The target is a PIN domain-containing protein from Oscillospiraceae. The binding site is a largely helical surface with adjoining loops, mixing hydrophobic patches with charged and polar side chains, and the binder is a 76-residue minibinder.

Target sequence: MNSFDSFLNPERKPNIRFKLSPYPDEFEMRLLSAEEDREILRRMQGDKKLDGADALIAYAAEALVVPDLHNADFQDKLSKKAGRPVLSPADALVAMTTSAELSAILGAYTEFSGVDVTFTEGVEEIKN

Starting binder: PEELLEQMKELAKKVEEKLKKGENAEEELDEFKDIMFEFIDEYPELAFSKEFKNLFFKYLVLSYLYKQQEEEKENQ

In silico complex, binder last:
């Protein structure tokens, strides 16, 4: 293995999975890239209507691997169910959830990504 | 850059205290946002620092918690 391979495929903190009572399938979250993080920050700077609560929802929605909130078919189904446009992962997250469910998902994201960078280095993963 | 970071820390504490008491924190959150973007404008190289990112993230969480608190009051 050459040295460039290790920089192309680093071993990062694994995705987390969690269950939320009304949903039979587990949620799965990944880490965001620096580019993804900066894009949300830039949108916050350029869009006065995007407050901190909206930004947190956007971060969590982007981090979700399951469900895939970018899926156009899923967004269309949510839009029909909600009776309003669903045009972004953040819209989808809000449309899919109750307030309590949204708070639980945001809580999982904050524990995973935003609490303490050194926290993740101390955790050993057991693949069982 | 230390002065702005300390102002953000102080505002975060004020918002946390007001949330515990159910008090209005809109002014503190608005000021926190303003100082945060002032920091980014003045020190773009530090916008990725661990200290700033922690305060930025705390702002996001406090903003959400405050919005939830205010929505609960309106429903009652």
């Amino acid at each position: 293995m050459n040295s460039f391979d290790s920089f192309l495929n680093p071993e990062r903190k694994p995705n987390i999975r969690f269950k939320l009572s009304p949903y039979p399938d587990e949620f799965e979250m990944r880490l965001l890239s620096a580019e993804e993080d900066r894009e949300i920050l830039r949108r916050m700077q350029g869009d006065k209507k995007l407050d901190g609560a909206d930004a947190l929802i956007a971060y969590a929605a982007e981090a979700l691997v399951v469900p895939d909130l970018h899926n156009a078919d899923f967004q269309d189904k949510l839009s029909k169910k909600a009776g309003r446009p669903v045009l972004s992962p953040a819209d989808a997250l809000v449309a899919m959830t109750t307030s309590a469910e949204l708070s639980a998902i945001l809580g999982a994201y904050t524990e995973f990504s935003g609490v303490d960078v050194t926290f993740t280095e101390g955790v050993e993963e057991i693949k069982n | 850059p230390e002065e702005l970071l300390e102002q953000m820390k102080e505002l975060a504490k004020k918002v946390e205290e007001k949330l515990k008491k159910g008090e209005n924190a809109e002014e503190e959150l608005d000021e926190f946002k303003d100082i945060m973007f002032e920091f980014i404008d003045e020190y773009p190289e530090l916008a990725f620092s661990k200290e700033f990112k922690n305060l930025f993230f705390k702002y996001l969480v406090l903003s959400y918690l405050y919005k939830q608190q205010e929505e609960e009051k309106e429903n009652q």

All structures and outcomes here are computed rather than measured, so real binding may differ.

At the start, the binder's third helix lays Phe56, Phe57, Leu60 and Tyr64 across a target surface that includes Leu41, Leu56, Tyr59, Leu106 and Tyr109. On the same helix, Lys53 pairs with target Asp37, and Lys67 with target Asp51 and Asp54. The binder's second helix and the following loop cover target Arg38, Leu41, Met44 and Gln45.

## Variant 1: I40L+F48L+Y59N

With I40L+F48L+Y59N, predicted affinity is maintained. In the binder's second helix, Leu40 keeps target Leu41 and adds Gln45, while Leu48 in the loop keeps target Arg38 and adds Ala34. On the third helix, Asn59 only grazes target Gly52, where the tyrosine rested. Gains and losses may cancel, or each may matter little. The starting design remains the running best.

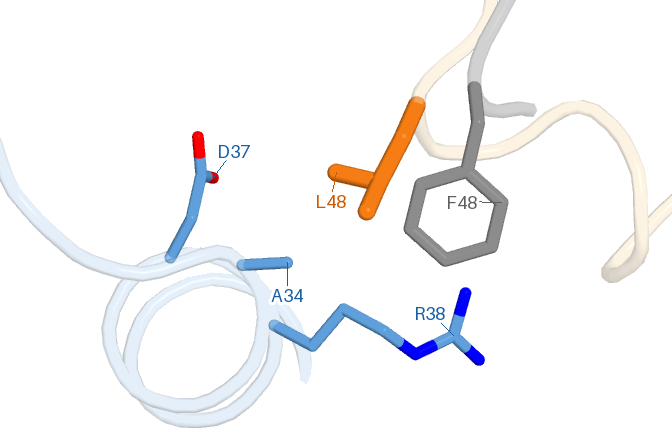
F48L beside target Ala34, Asp37 and Arg38, with the old side chain gray, the new one orange and target residues blue. Only one of the repeated predictions is pictured each time, with dashes for its possible hydrogen bonds; a bond that most other predictions lack is treated as absent in the text.

## Variant 2: K53R

The K53R substitution enhances predicted affinity. Early in the third helix, arginine keeps the lysine's salt bridge to target Asp37, and binder Lys50 gains one to target Asp116. The guanidinium group offers more reach and more hydrogen-bond donors than an amine, which may suit the carboxylate better. K53R is carried forward.

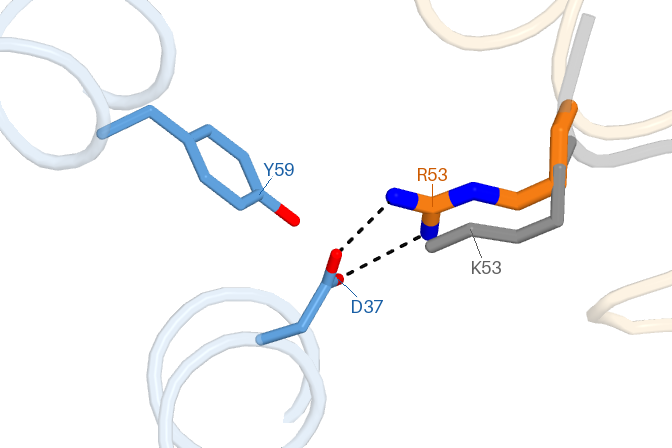
K53R with target Asp37 and Tyr59.

## Variant 3: Q68R

The binder with Q68R should bind about as avidly as the running best, according to the prediction. Toward the far end of the third helix, a hydrogen bond to target Ser99 gives way to one with Ser103. That looks like an even trade between hydroxyl partners, and the change is not kept.

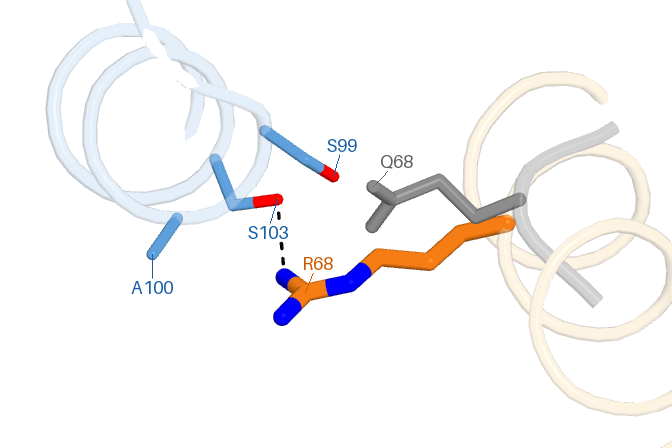
Q68R near target Ser99, Ala100 and Ser103.

## Variant 4: R53H

Modelling R53H suggests poorer binding. Histidine still hydrogen-bonds to target Asp37, but the salt bridge is gone, as is the one from binder Lys50 to target Asp116. Being shorter and mostly uncharged, histidine is probably a poorer partner for this acidic spot. The binder keeps Arg53.

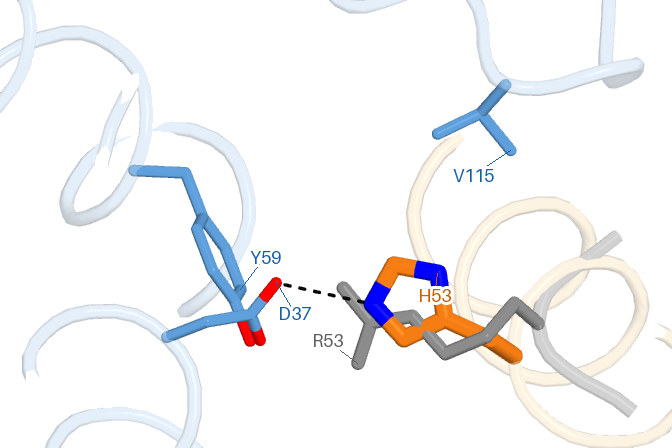
R53H with target Asp37, Tyr59 and Val115.

## Variant 5: K58S

With K58S, computed affinity holds steady. Both the lysine and the serine at this third-helix position merely brush target Val117. Elsewhere the binder gains packing against target Leu56 and Phe119, but loses the salt bridge to Asp116 and hydrogen bonds to the backbone of Leu50 and Gly52. The position seems peripheral, and the running best is unchanged.

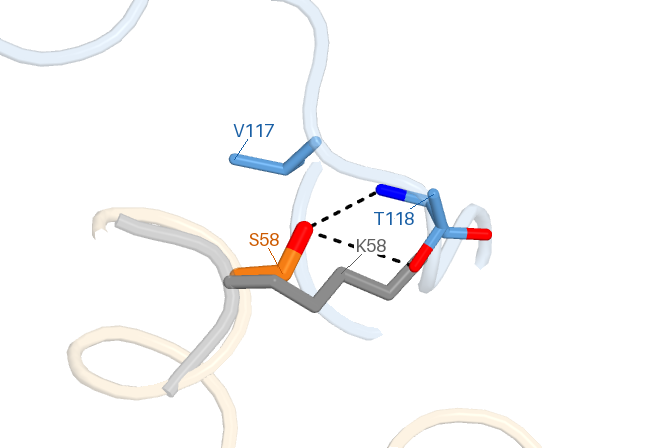
K58S beside target Val117 and Thr118.

## Variant 6: K20A+A47M+Q68R

The K20A+A47M+Q68R combination enhances predicted affinity. In the binder's loop, Met47 reaches target Arg38, where alanine had no lasting contact. Binder Arg68 hydrogen-bonds to target Ser103 as well as Ser99 and forms a salt bridge with Glu121. Position 20, in the first helix, makes no consistent contact with either side chain.

Q68R alone was neutral, so the new methionine packing is a tempting explanation. But the arginine also has more partners this time, and the contributions cannot be separated. All three changes are carried forward.

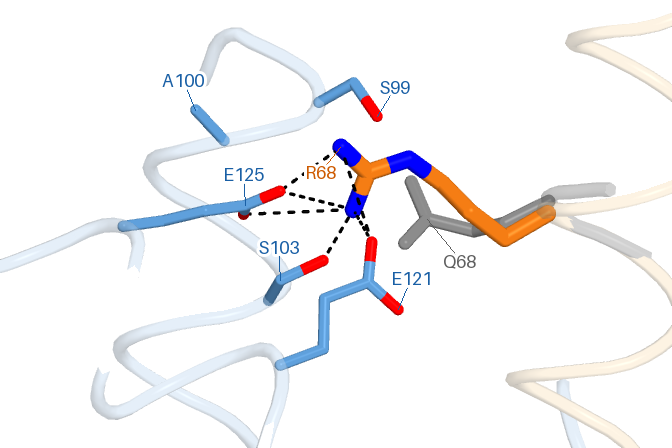
Q68R among target Ser99, Ala100, Ser103, Glu121 and Glu125.

## Variant 7: F48W

The binder with F48W is expected to bind as well as the running best. The larger ring in the loop stays against target Ala34 and Asp37 but leaves Arg38. Elsewhere, a little packing is gained and some hydrogen bonding lost. Extra bulk appears to buy nothing here, and the binder keeps Phe48.

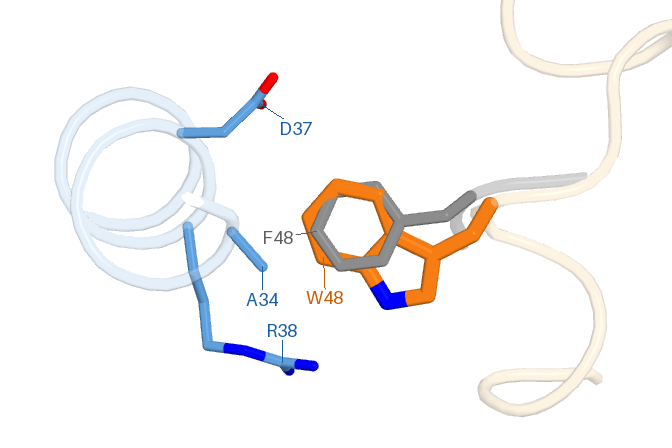
F48W against target Ala34, Asp37 and Arg38.

## Variant 8: M47Y+R53Q+Y59F

Modelling M47Y+R53Q+Y59F points to poorer binding. Binder Tyr47 spreads over target Asp37, Arg38 and Leu41 and hydrogen-bonds to Asp37 and the target's Tyr59. However, binder Gln53 cannot form the Asp37 salt bridge, and binder Phe59 loses both the contact with target Met44 and the hydrogen bond to the Gly52 backbone.

Given R53H, the lost charge is a plausible cause, though this variant does not isolate it. None of these changes is kept.

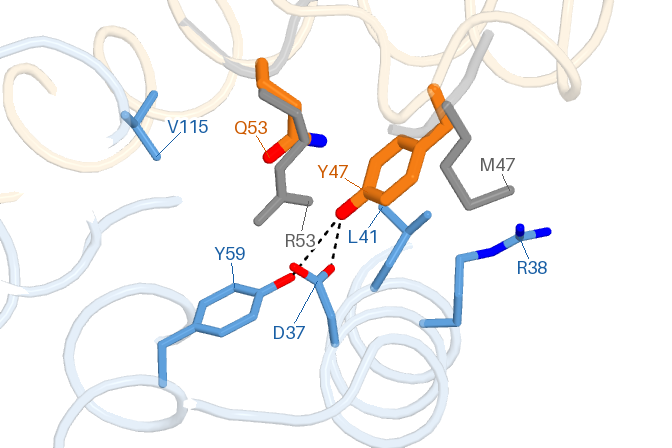
M47Y and R53Q with target Asp37, Arg38, Leu41, Tyr59 and Val115.

## Variant 9: V61A

With V61A, predicted affinity falls sharply. Midway along the third helix, valine rests against Val117 and Phe119 in a target loop, whereas alanine retains only Phe119. Hydrogen bonds to target Gln45, Leu50 and Gly52 also disappear, despite some new contacts near them. The valine's methyl groups may help seat the whole helix, and Val61 stays.

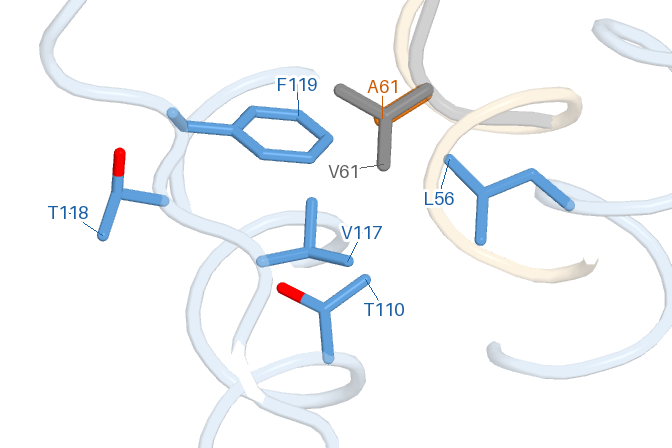
V61A amid target Leu56, Thr110, Val117, Thr118 and Phe119.

## Variant 10: S63G

The S63G substitution reduces predicted affinity. This third-helix serine lies close against target Gly52 and Ala53, while glycine scarcely reaches Ala53. Losing that snug fit probably matters, and glycine's flexibility may also loosen the helix. The serine is retained.

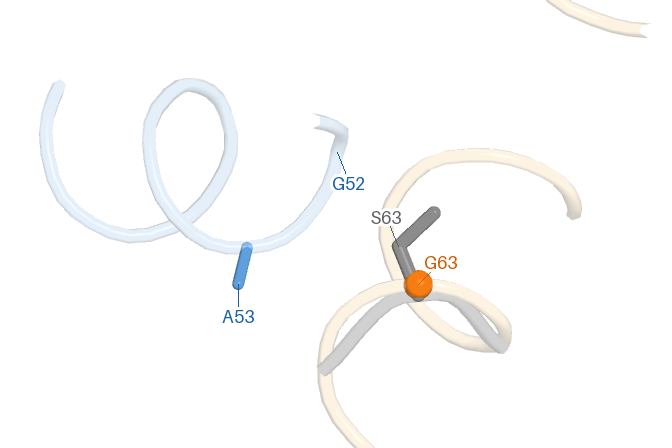
S63G next to target Gly52 and Ala53.

## Variant 11: V61L

The binder with V61L is predicted to bind far less avidly than the running best. Leucine meets target Leu56 instead of Val117 and Phe119, and binder Asn54 loses its packing against Asp116 in the same target loop. Hydrogen bonds to target Gln45 and Leu50 go too. Taken with V61A, this suggests that the side chain must be shaped to fit that loop as well as hydrophobic. The binder keeps Val61.

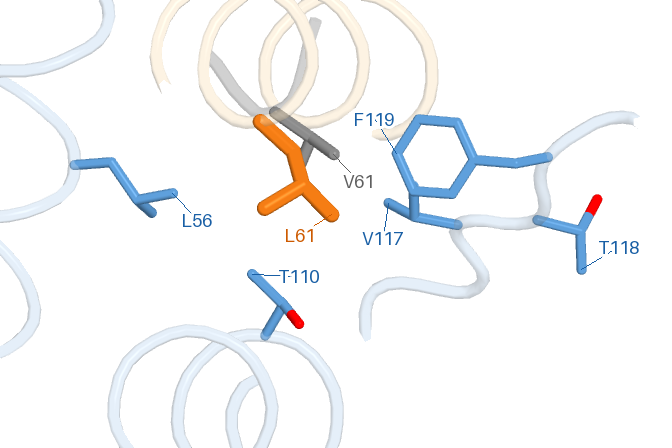
V61L with target Leu56, Thr110, Val117, Thr118 and Phe119.

## Variant 12: Y64D

Modelling Y64D suggests much poorer binding. This third-helix tyrosine spans target Ala53, Ser103, Leu106 and Phe119 and hydrogen-bonds to Ser103. Aspartate makes only a glancing contact with Ala53, and binder Val61 and Leu65 lose target Val117 and Phe119, respectively. A short, charged side chain presumably leaves a gap and is costly to bury among nonpolar neighbours. The change is discarded.

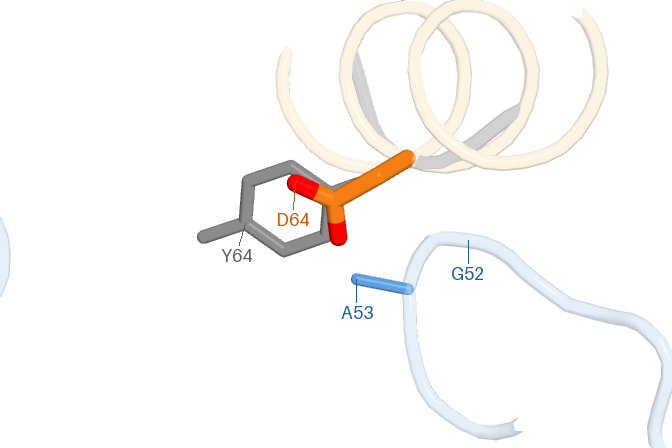
Y64D near target Gly52 and Ala53, with the old binder laid onto the new pose.

## Variant 13: F57W

With F57W, predicted affinity is unchanged. Tryptophan preserves this third-helix position's contacts with target Tyr59, Tyr109 and Val115 and adds Leu56, while binder Asn54 loses its hydrogen bond to the backbone of target Asp116. There seems to be room for a bigger ring but no net reward, so Phe57 stays.

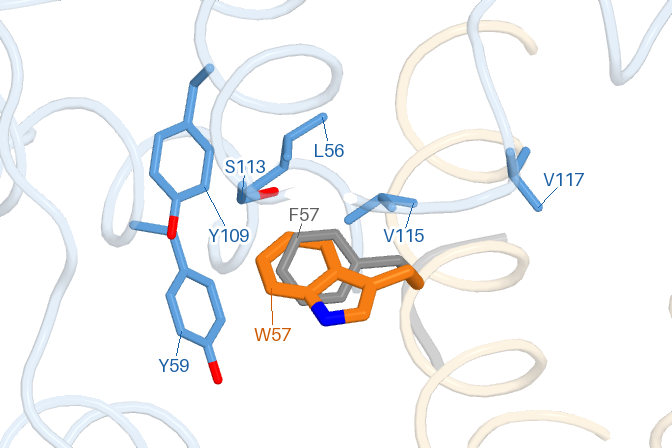
F57W among target Leu56, Tyr59, Tyr109, Ser113, Val115 and Val117.

## Variant 14: V61I

The V61I substitution is neutral for predicted affinity. Isoleucine holds both target Val117 and Phe119 and also reaches Thr110. Like valine, it branches at the beta carbon, placing bulk close to the backbone. That shared shape may explain why it is tolerated where alanine and leucine are not. The running best still carries valine.

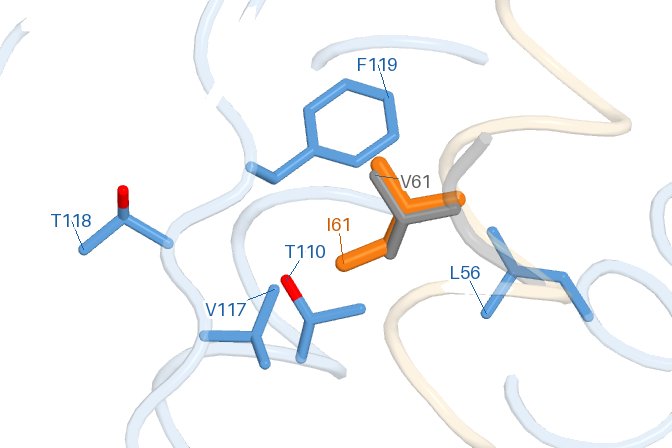
V61I with target Leu56, Thr110, Val117, Thr118 and Phe119.

## Variant 15: F37Q+Y59W+K67Y

The binder with F37Q+Y59W+K67Y is expected to bind much more weakly than the running best. In the second helix, Gln37 all but gives up the phenylalanine's packing against target Met44 and Gln45. In the third, Trp59 covers target Met44, Asp51 and Gly52 without the backbone hydrogen bond, and Tyr67 finds no stable partner where lysine bridged target Asp51 and Asp54.

Both the lost packing and the lost charge pairing are likely costs, but their shares are unknown. All three changes are dropped.

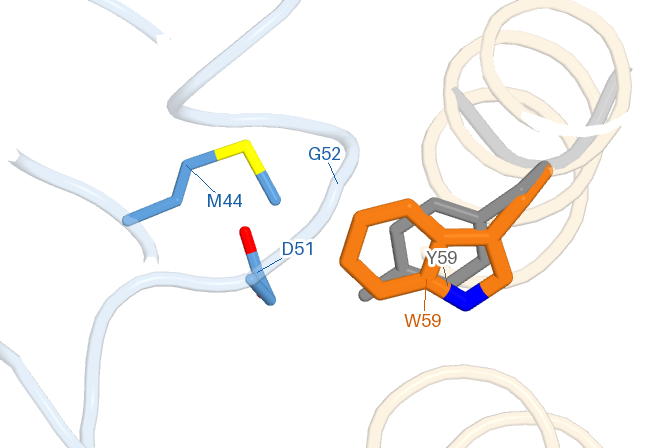
Y59W beside target Met44, Asp51 and Gly52.

## Variant 16: Y64I

Modelling Y64I indicates poorer binding. Isoleucine keeps target Ala53 and Leu106 but loses Phe119 and the hydrogen bond to Ser103. Binder Leu65 also leaves Phe119, although binder Glu16 gains contacts there. The penalty is smaller than with aspartate, suggesting that a hydrophobic side chain does part of the job and the tyrosine's ring and hydroxyl do more. Tyr64 stays.

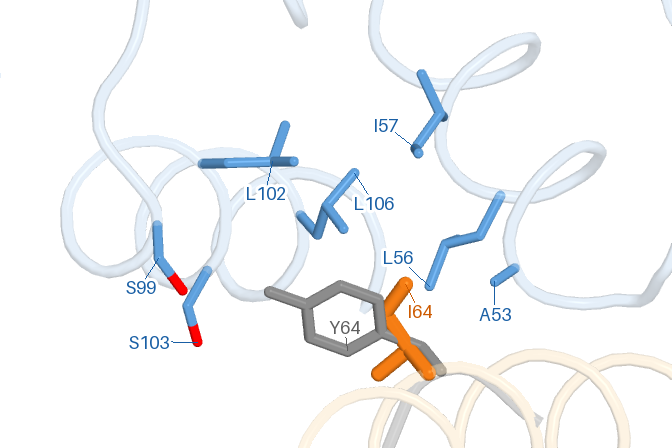
Y64I with target Ala53, Leu56, Ile57, Ser99, Leu102, Ser103 and Leu106.

## Variant 17: F57A

With F57A, computed affinity is maintained. Alanine loses target Tyr59 and Tyr109 and keeps only Val115, while the binder gains some packing elsewhere against target Leu41 and Leu56. The contacts do not readily explain why removing a whole ring costs so little. Since tryptophan is also neutral, the position looks permissive. The change is not adopted.

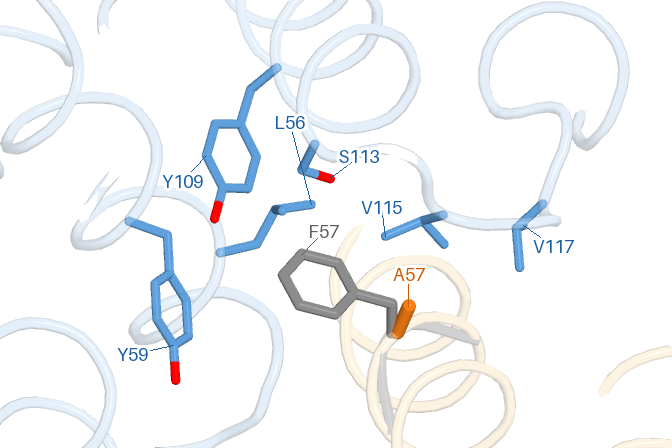
F57A among target Leu56, Tyr59, Tyr109, Ser113, Val115 and Val117.

## Variant 18: F56M

The F56M substitution enhances predicted affinity. On the third helix, methionine keeps target Leu41 and gives up target Tyr59. Around it, binder Phe37 gains target Leu41, binder Leu60 gains target Ala55, and binder Lys33 hydrogen-bonds to the backbone of target Met44. A flexible side chain may let its neighbours settle closer than the rigid ring did. F56M is carried forward.

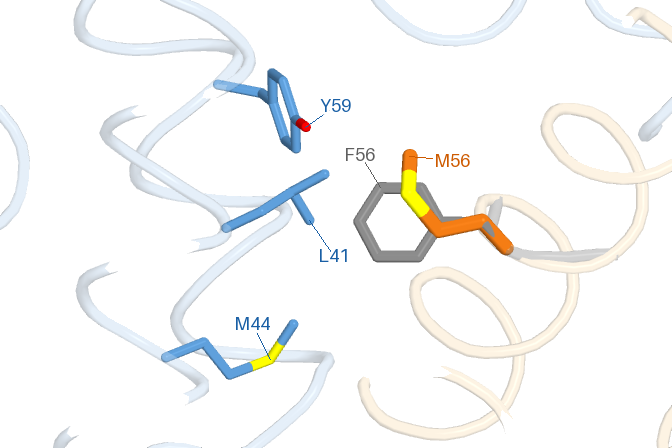
F56M with target Leu41, Met44 and Tyr59.

## Variant 19: F37I+V61I+L65I

The binder with F37I+V61I+L65I is predicted to bind as avidly as the running best. Binder Ile37 keeps target Gln45 but loses Leu41 and Met44, with binder Met36 picking up the latter. On the third helix, Ile61 again adds target Thr110, and Ile65 meets target Ile126 in place of Phe119 and Val123. The packing appears to be redistributed without net gain, and these changes are not kept.

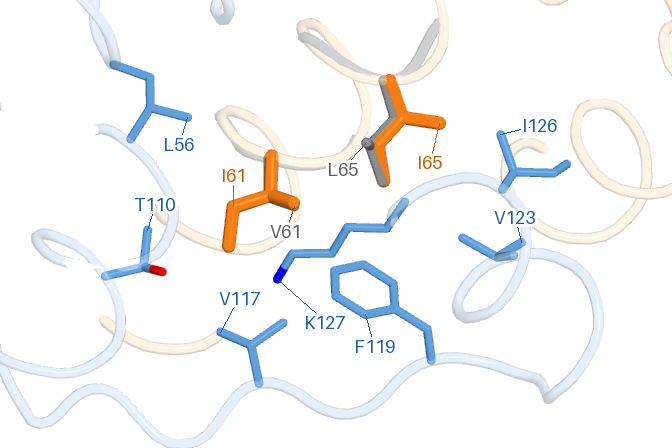
V61I and L65I with target Leu56, Thr110, Val117, Phe119, Val123, Ile126 and Lys127.

## The resulting design

The overall best is variant 18, which carries K20A+A47M+K53R+F56M+Q68R relative to the start. It is predicted to bind far better than the starting design, and its interface is modelled with confidence.

Final binder: PEELLEQMKELAKKVEEKLAKGENAEEELDEFKDIMFEFIDEYPELMFSKEFRNLMFKYLVLSYLYKRQEEEKENQ

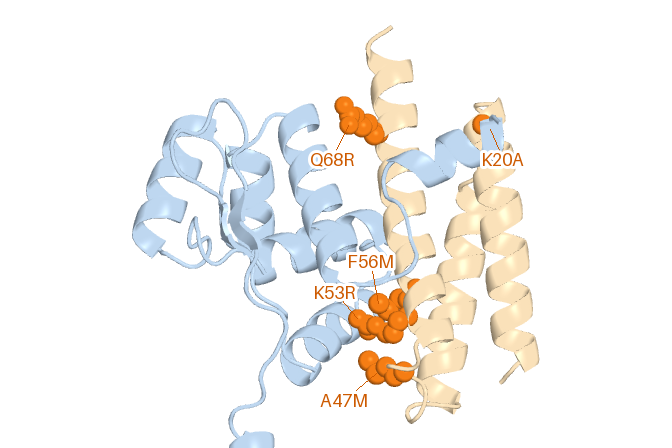
The final complex, with the target pale blue, the binder pale orange and side chains that differ from the start as orange spheres.

## What this target wants

The predictions favor an interface carried by the binder's third helix, with the clearest demands at positions 61 and 64. Position 61 wants a beta-branched hydrophobic residue, valine or isoleucine, against target Val117 and Phe119. Position 64 does best with tyrosine, which packs against target Ala53, Leu106 and Phe119 and hydrogen-bonds to Ser103. Nearby, serine is preferred to glycine at 63, facing target Gly52 and Ala53, and methionine to phenylalanine at 56, facing target Leu41.

On either side of this core, the predictions favor positive charge opposite the target's aspartates. Arginine is the best residue tried at binder position 53, facing Asp37. Binder Lys67, facing Asp51 and Asp54, also looks worth keeping, as do binder Met47 and a hydrophobic residue at 37, though the evidence for these comes only from combined changes.

The changes to avoid in the binder are alanine or leucine at 61, aspartate or, less severely, isoleucine at 64, glycine at 63, and loss of the charge at 53. Positions 48, 57 and 58 tolerate the replacements tried, and larger rings at 48 and 57 bring no predicted gain.